Client: A tyrosine near the end of the target chain has several of my nanobody's side chains gathered around it. The target is an Smr/MutS family protein from a Leptospiraceae bacterium.

Target sequence: MREIHVRRLRYPEARRELERQLNAAFMAGERRVHVVHGVGSGRLKKMVADLVQEMGFGSVVERDALMYNPGVTVVDLFPPDQQTLKMYRG

Starting nanobody: QVQLQESGGGLVQAGGSLRLSCTTSGLTSSIVFLSWFRQAPGEEREFVGAIMVGLGTADYADSVKGRFTISRDNAKNTFYLQMNSLKTEDTAVYYCAAMARNPDVPGSIVTYWGQGTQVTVSS

This is the structural model for those sequences.
């Protein structure tokens, strides 16, 4: 399972790295990723949520009652059409 | 639903240039990924390139890198494939395809296809 680490990056670099890795995970057909953004002021956490909504191919797991971690956002990725994925990869 | 229509195909001499258009309509805000494929007679459809709608980042097949460029015009809901330094092996029917969120099945992606436009490169 992919972990995307942005907590040590400044905001513009964190956004760019998240965009890159979320797109790569989607095109790889991955279903869930963990984004490690840290606690801090909450700016990176908000950026993660906003980016996921803006990109449109995933959703933030709203509440994981069993495994809460305020420095991590769990993102479910929408599955791409498998037939089309084979054409991209092939 | 998303509808796609390609245009701009035609006959061009090797070394020439051509720009294809893919006009999108319907639920276009659901599109997350727009790509171009091509198919020569007797061959399987082949990936040409794609643009990630959110980032605007494009990726290309090795055979067309440096010669083809994907761009978009949001005001016209249109994506373009600029083809330069054309070769006879680029002859094919070119299709655009959109990966979009499926409004009927939340959390899933569906692919829509255009009808294709013919590109013929003569020597």
């Amino acid at each position: 399972m992919r972990e995307i680490h942005v907590r040590r990056l400044r905001y513009p670099e964190a956004r760019r790295e998240l965009e890159r890795q979320l797109n790569a995970a989607f095109m790889a057909g991955e279903r869930r990723v963990h984004v490690v953004h840290g606690v801090g002021s909450g700016r990176l956490k908000k950026m993660v949520a906003d980016l996921v909504q803006e990109m449109g191919f995933g959703s933030v797991v709203e509440r994981d009652a069993l495994m809460y971690n305020p420095g991590v956002t769990v993102v479910d990725l929408f599955p791409p059409d498998q037939q089309t994925l084979k054409m991209y990869r092939g | 639903q998303v509808q796609l229509q390609e245009s701009g195909g035609g006959l061009v001499q090797a070394g020439g240039s051509l720009r294809l258009s893919c006009t999108t309509s319907g639920l276009t805000s659901s599109i997350v990924f727009l790509s171009w494929f091509r198919q020569a007679p007797g061959e399987e459809r082949e990936f040409v390139g794609a643009i990630m709608v959110g980032l605007g980042t494009a990726d290309y097949a090795d055979s067309v890198k440096g010669r083809f460029t994907i761009s978009r015009d949001n005001a016209k809901n249109t994506f373009y494939l600029q083809m330069n330094s054309l070769k006879t092996e680029d002859t094919a029917v070119y299709y655009c395809a959109a990966m979009a969120r499926n409004p009927d099945v939340p959390g899933s992606i569906v692919t829509y296809w255009g009808q294709g436009t013919q590109v013929t490169v003569s020597s």

Consultant: That is the target's Tyr88. Every structure and binding outcome here is computed, not measured. Numbering runs sequentially along each chain, without an antibody scheme.

The binder's Ser35, Phe37, Phe47 and Met99 surround that tyrosine. CDR1 also meets target Met27, Gly56 and Phe57, CDR2 reaches target Glu19 and Asn23, and CDR3 covers a hydrophobic patch formed by target Phe26, Phe78 and Pro80.

Client: What does Ser108Pro do in the binder's CDR3?

Consultant: It is a predicted loss. Serine only grazes target Phe78 and Pro79, yet with proline the binder cannot be placed reliably. Proline may restrict the loop beside binder Ile109, whose backbone hydrogen-bonds to target Pro79. The starting design remains the running best.

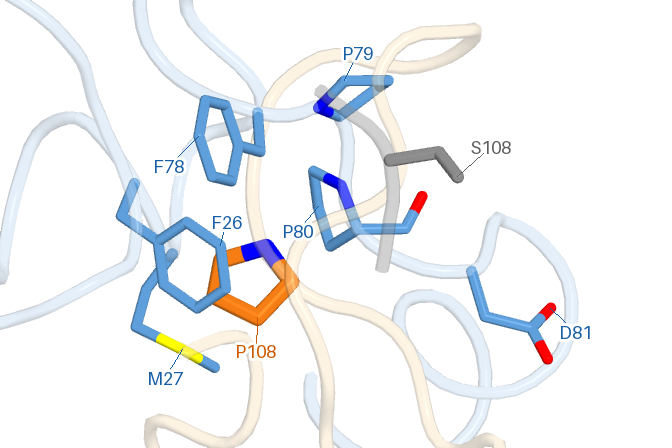
Ser108Pro overlaid on the starting pose near target Phe78 and Pro79, with the old side chain gray, the new one orange and target residues blue. Dashes in these pictures mark polar contacts in a single prediction; the text goes by what most predictions agree on, which may be fewer bonds.

Client: And Met52Gln, in CDR2?

Consultant: Predicted affinity increases. Methionine rests against target Asn23, whereas glutamine lies against target Met55 and Phe57 and hydrogen-bonds to the Met55 backbone. Its amide offers polar bonding at a similar reach, which plausibly explains the gain. Gln52 is carried forward.

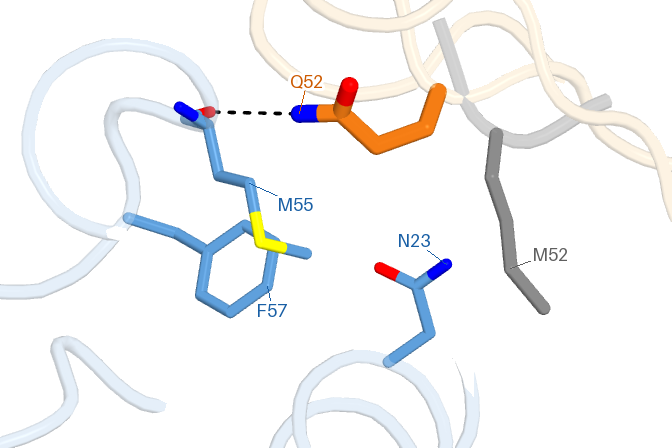
Met52Gln beside target Asn23, Met55 and Phe57.

Client: How about Phe33Asp + Met99Leu + Ile109Tyr?

Consultant: A large predicted loss, so the variant is dropped. The original residues, one in CDR1 and two in CDR3, all touch target Phe26, and afterward no dependable complex emerges. Adding a charge while reshaping this hydrophobic cluster probably disrupts it, though no single mutation can be blamed.

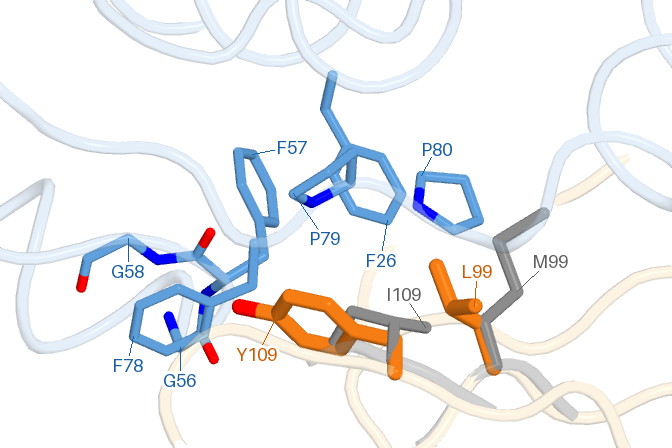
Ile109Tyr and Met99Leu overlaid on the earlier pose near target Phe26, Phe57 and Phe78.

Client: What about Ser108Thr?

Consultant: Predicted binding is essentially unchanged. Both small hydroxyl side chains merely brush target Phe78, so the extra methyl group seems to find little to do. Serine stays.

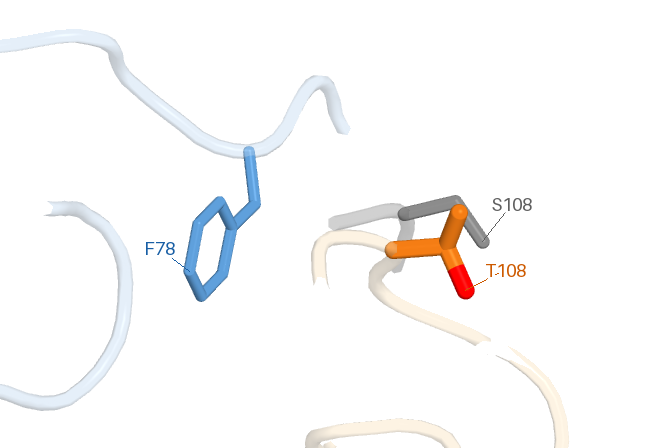
Ser108Thr next to target Phe78.

Client: And Ser35Asn, in CDR1?

Consultant: The model rates it about level with the running best. Asparagine turns a faint contact with target Tyr88 into a hydrogen bond, while binder Met99 loses target Met27. The two effects may cancel, and Ser35 is retained.

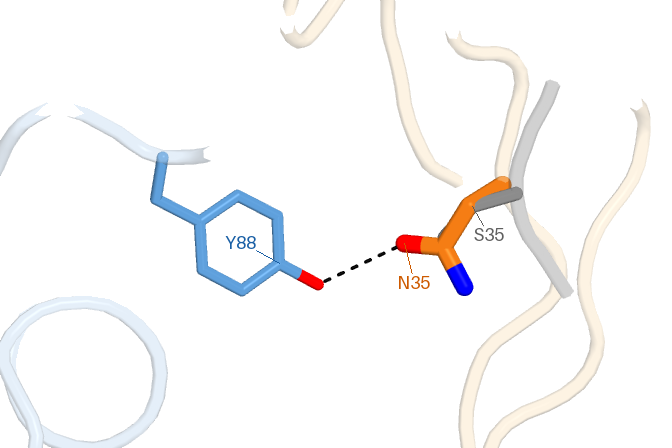
Ser35Asn beside target Tyr88.

Client: How does Ser30Arg + Gly54Ala + Asn102Ser fare?

Consultant: It is expected to make little difference and is not kept. Positions 30 in CDR1 and 102 in CDR3 have no lasting target contact before or after. In CDR2, alanine sits more fully against target Glu54 than glycine does, but binder Gln52 loses target Phe57.

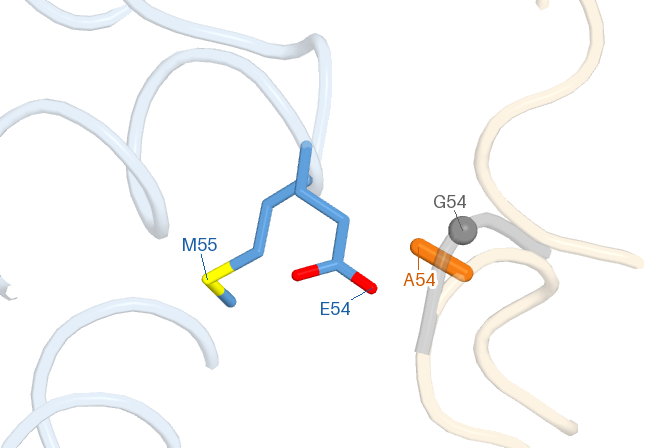
Gly54Ala near target Glu54 and Met55.

Client: What happens with Phe33Leu + Ser35Ile + Met99Arg?

Consultant: This variant is less likely to bind, by the model, and is set aside. Ile35 settles against target Tyr88, but Leu33 gives up the ring's contacts with target Asn23, Phe26, Met27 and Phe57. Arg99 meets target Phe57 instead of Phe26, Met27 and Thr84, and the binder shifts. Poorer hydrophobic coverage is a likely cause, although the mutations cannot be separated.

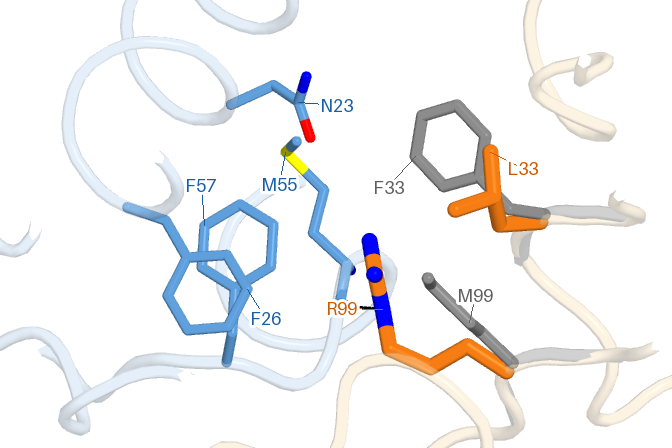
Met99Arg and Phe33Leu near target Phe26 and Phe57, with the earlier binder overlaid on the new pose.

Client: And Val32Asp + Ala50Trp + Ser108Asn?

Consultant: Together they are expected to hurt, so none is adopted. In CDR1, valine fits against target Gly56 and Phe57, whereas aspartate only skims target Met55 and Phe57. Trp50 in CDR2 gains contact with target Met27 and Tyr88, and Asn108 loses a glancing touch on target Phe78. A carboxylate beside a nonpolar surface may cost more than the tryptophan returns.

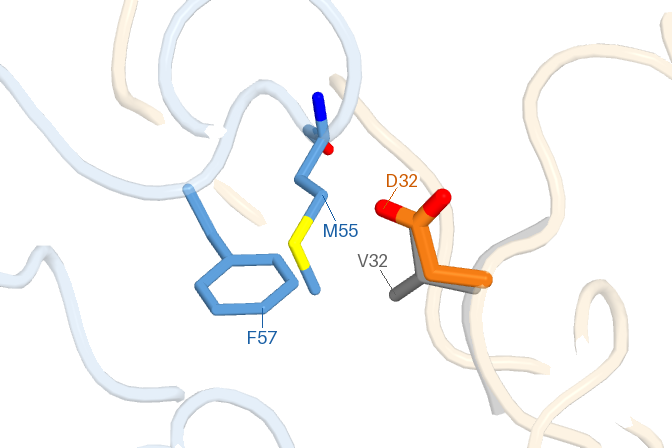
Val32Asp near target Met55 and Phe57, with the earlier binder overlaid on the new pose.

Client: What does Ile109Lys do?

Consultant: Predicted affinity decreases. Isoleucine covers target Phe26, Phe78, Pro79 and Pro80. Lysine keeps both phenylalanines and hydrogen-bonds to the target Met27 backbone, but leaves the prolines. Binder Arg101 also loses its bond to the target Gly56 backbone, and binder Met99 comes off target Phe26. The new bond apparently cannot compensate, so Ile109 stays.

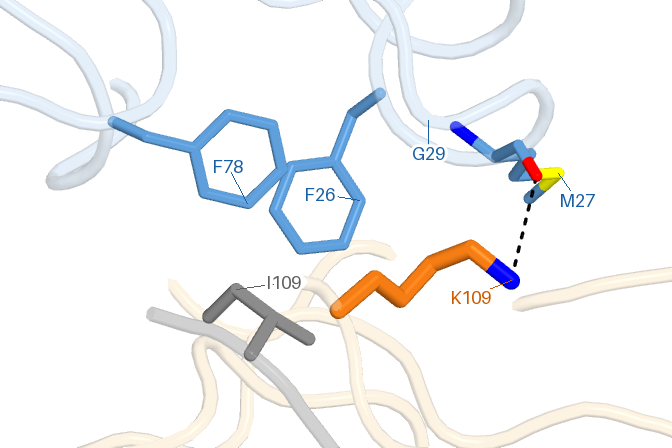
Ile109Lys near target Phe26, Met27 and Phe78, with the earlier binder overlaid on the new pose.

Client: How about Val32Ile + Ala58Lys + Gly107Arg?

Consultant: That is a predicted gain, and all three enter the running best. In CDR3, glycine hardly reaches target Phe78 and Pro79, while arginine forms a salt bridge with target Asp76, hydrogen-bonds to target Ser59 and lies along Phe78. Ile32 keeps valine's contacts, and position 58 in CDR2 stays off the target. Arginine looks like the main contributor, but this variant does not isolate it.

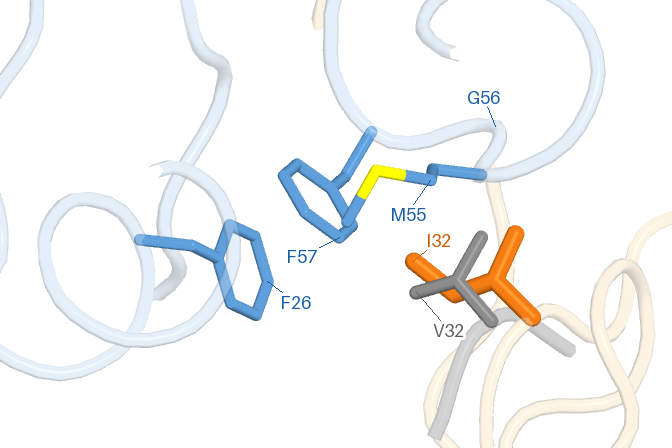
Val32Ile beside target Gly56 and Phe57.

Client: And Met99Phe + Arg107Phe + Ile109Met?

Consultant: This is expected to be a much weaker binder, with no trustworthy bound arrangement, and it is discarded. Phenylalanine cannot reproduce arginine's bonds to target Ser59 and Asp76. The other two mutations may also spoil the fit over target Phe26, Phe78 and Pro80.

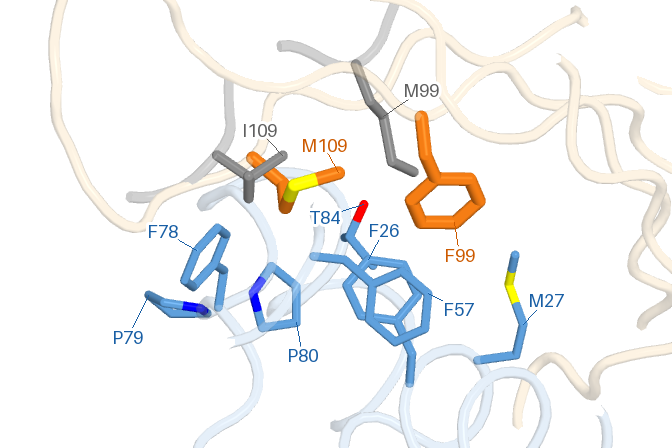
Ile109Met and Met99Phe near target Phe26, Phe78 and Pro80.

Client: What about Ser108Glu?

Consultant: It is expected to hurt, so serine remains. Only a light touch on target Phe78 disappears, and the contacts do not really explain the result.

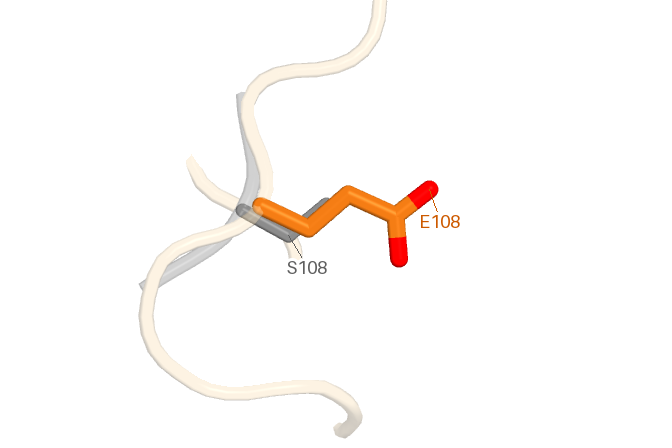
Ser108Glu, with no target residue close enough to draw.

Client: What does Leu55Lys do in CDR2?

Consultant: Predicted affinity decreases sharply. Leucine nestles among target Glu19, Leu51, Glu54 and Met55. Lysine makes a salt bridge with Glu19 but approaches the target's positively charged Arg15. The binder shifts, parting its Ile32 from target Gly56 and its Ser35 from target Tyr88. Lost nonpolar contact, perhaps with repulsion, seems to outweigh the ion pair. Lysine is rejected.

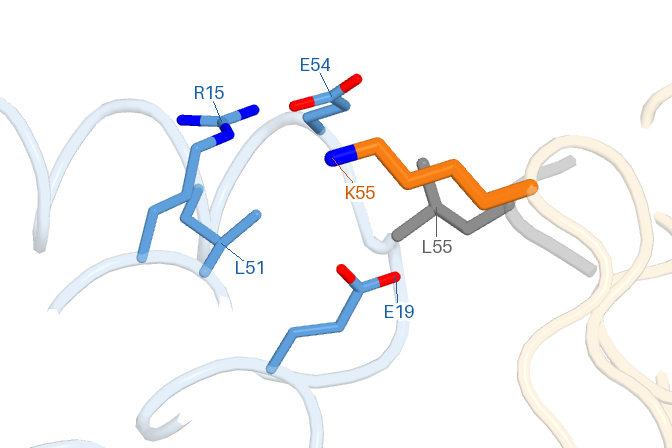
Leu55Lys near target Arg15 and Glu19, with the earlier binder overlaid on the new pose.

Client: And Leu55Gly?

Consultant: Another large predicted loss, also rejected. Glycine holds no stable target contact, and the binder again moves, losing the same contacts with target Gly56 and Tyr88. Since glycine adds no charge, the missing hydrophobic side chain is the likelier common cause.

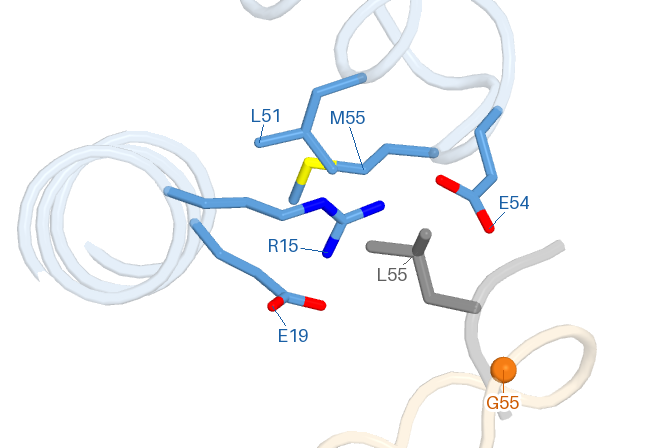
Leu55Gly near target Glu19, Leu51, Glu54 and Met55.

Client: And Leu55Ile?

Consultant: This variant is more likely to bind, by the model, and becomes the running best. Isoleucine keeps target Glu19, Glu54 and Met55, though not Leu51, while binder Ile109 trades target Pro80 for Phe26. That fits a need for aliphatic bulk here, but the contacts leave unclear why isoleucine beats leucine.

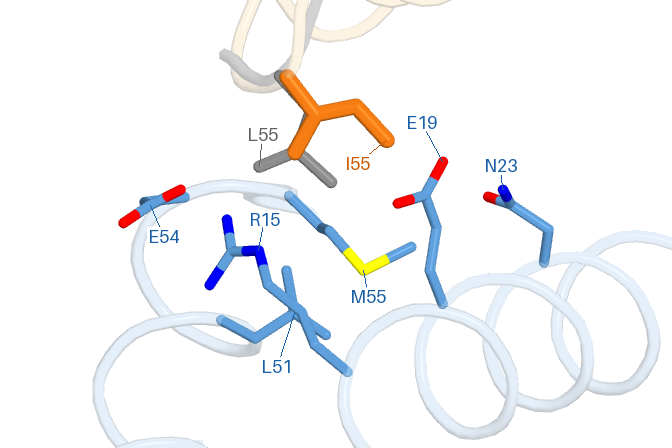
Leu55Ile among target Glu19, Glu54 and Met55.

Client: How does Ile109Met fare?

Consultant: The model makes it far less likely to bind, so isoleucine is kept. Methionine still touches target Phe57 and Phe78, but meets Pro80 in place of Phe26. Taken with the lysine result, this suggests that the aromatic patch prefers a compact, branched side chain to a long, flexible one.

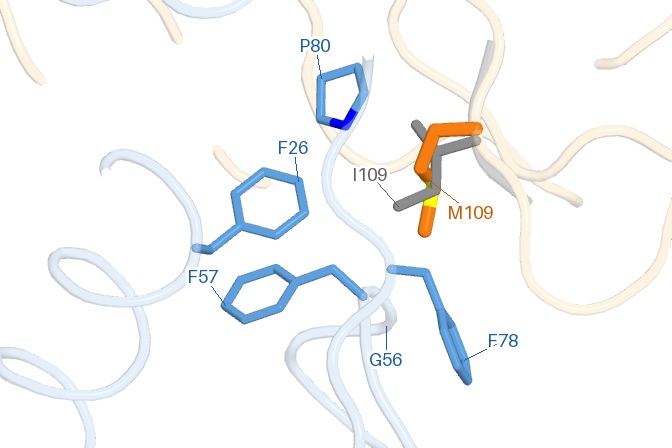
Ile109Met among target Phe26, Phe57, Phe78 and Pro80.

Client: What about Arg107Trp?

Consultant: It is expected to hurt badly. Tryptophan keeps contact with target Phe78 but forfeits the hydrogen bond to target Ser59 and the salt bridge with target Asp76. This single mutation suggests that arginine's value lies in its charged, bonding tip more than its bulk. Arg107 stays.

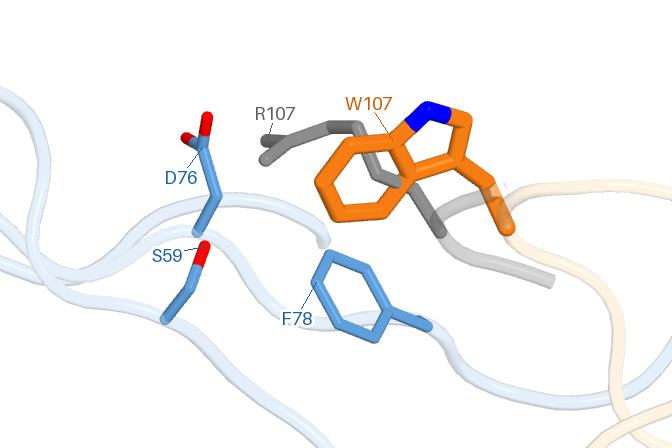
Arg107Trp beside target Ser59, Asp76 and Phe78.

Client: And Gln52Asn?

Consultant: Predicted affinity holds about steady, and glutamine remains. In the running best it now hydrogen-bonds to target Asn23, while the shorter asparagine bonds to the target Met55 backbone. Either amide apparently finds a partner.

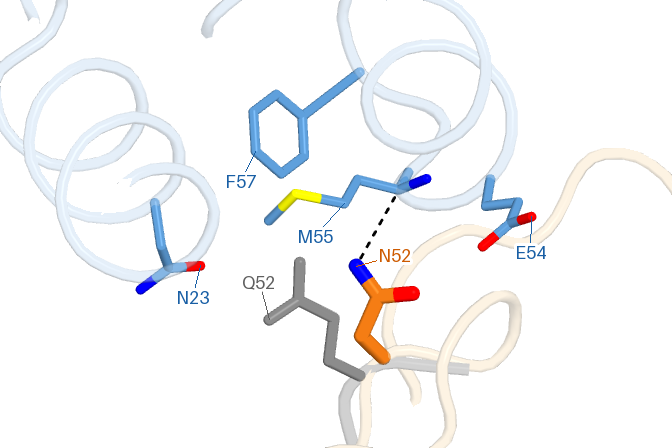
Gln52Asn near target Asn23 and Met55.

Client: What does Arg101Leu do in CDR3?

Consultant: It brings a large predicted loss and is not adopted. Leucine leans on target Phe78 but cannot replace arginine's hydrogen bond to the target Gly56 backbone. Binder Ile109 moves from target Phe57 toward Pro79 and Pro80, and binder Gln52 loses target Asn23. Arginine's bond may help keep the loops aligned.

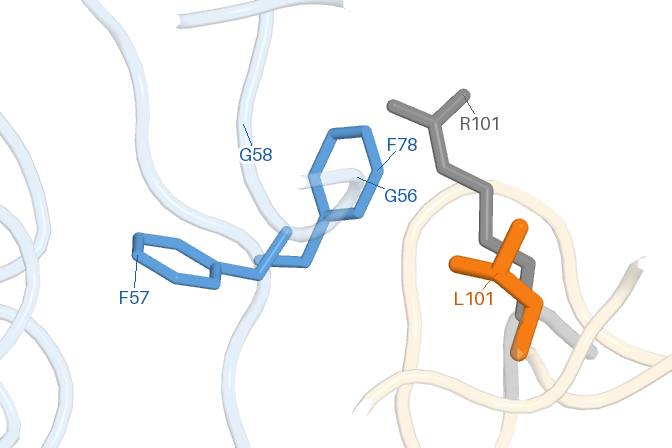
Arg101Leu near target Gly56, Phe57 and Phe78.

Client: Which design is best overall?

Consultant: The one carrying Val32Ile + Met52Gln + Leu55Ile + Ala58Lys + Gly107Arg. It is expected to be a far stronger binder than the start, and its interface is modelled with confidence.

Final sequence: QVQLQESGGGLVQAGGSLRLSCTTSGLTSSIIFLSWFRQAPGEEREFVGAIQVGIGTKDYADSVKGRFTISRDNAKNTFYLQMNSLKTEDTAVYYCAAMARNPDVPRSIVTYWGQGTQVTVSS

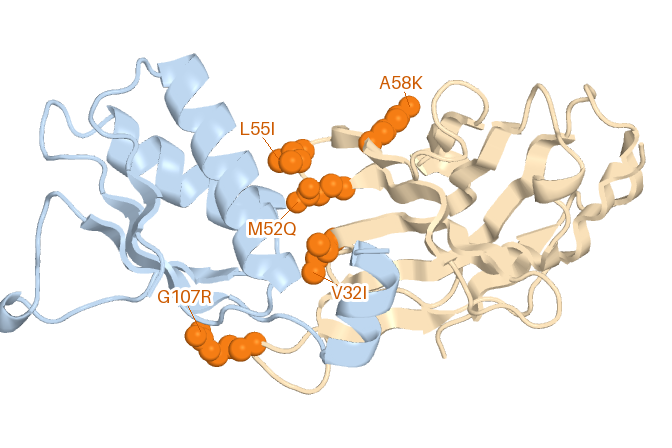
The whole final complex, with the target pale blue, the binder pale orange and side chains that differ from the start as orange spheres.

Client: So what does this target want from a binder?

Consultant: The predictions favor a closely fitted hydrophobic center. Binder Phe33, Met99 and Ile109 share target Phe26, and binder Ile32 covers target Gly56 and Phe57. Of these, only position 109 is varied alone, and it prefers isoleucine. Binder position 55 does best with a branched aliphatic side chain, especially isoleucine, against target Glu19, Glu54 and Met55. Binder Ser35, Phe37, Phe47 and Trp113 cradle target Met87 and Tyr88.

Around that center, they favor specific polar links: binder Arg107 to target Asp76 and Ser59, binder Arg101 to the target Gly56 backbone, and an amide at binder position 52. Serine or threonine suits binder position 108.

They disfavor hydrophobic replacements for either arginine, lysine or glycine at 55, lysine or methionine at 109, and proline or glutamate at 108. Charges at binder positions 32, 33 and 99 also look risky, though that evidence comes only from combined mutations.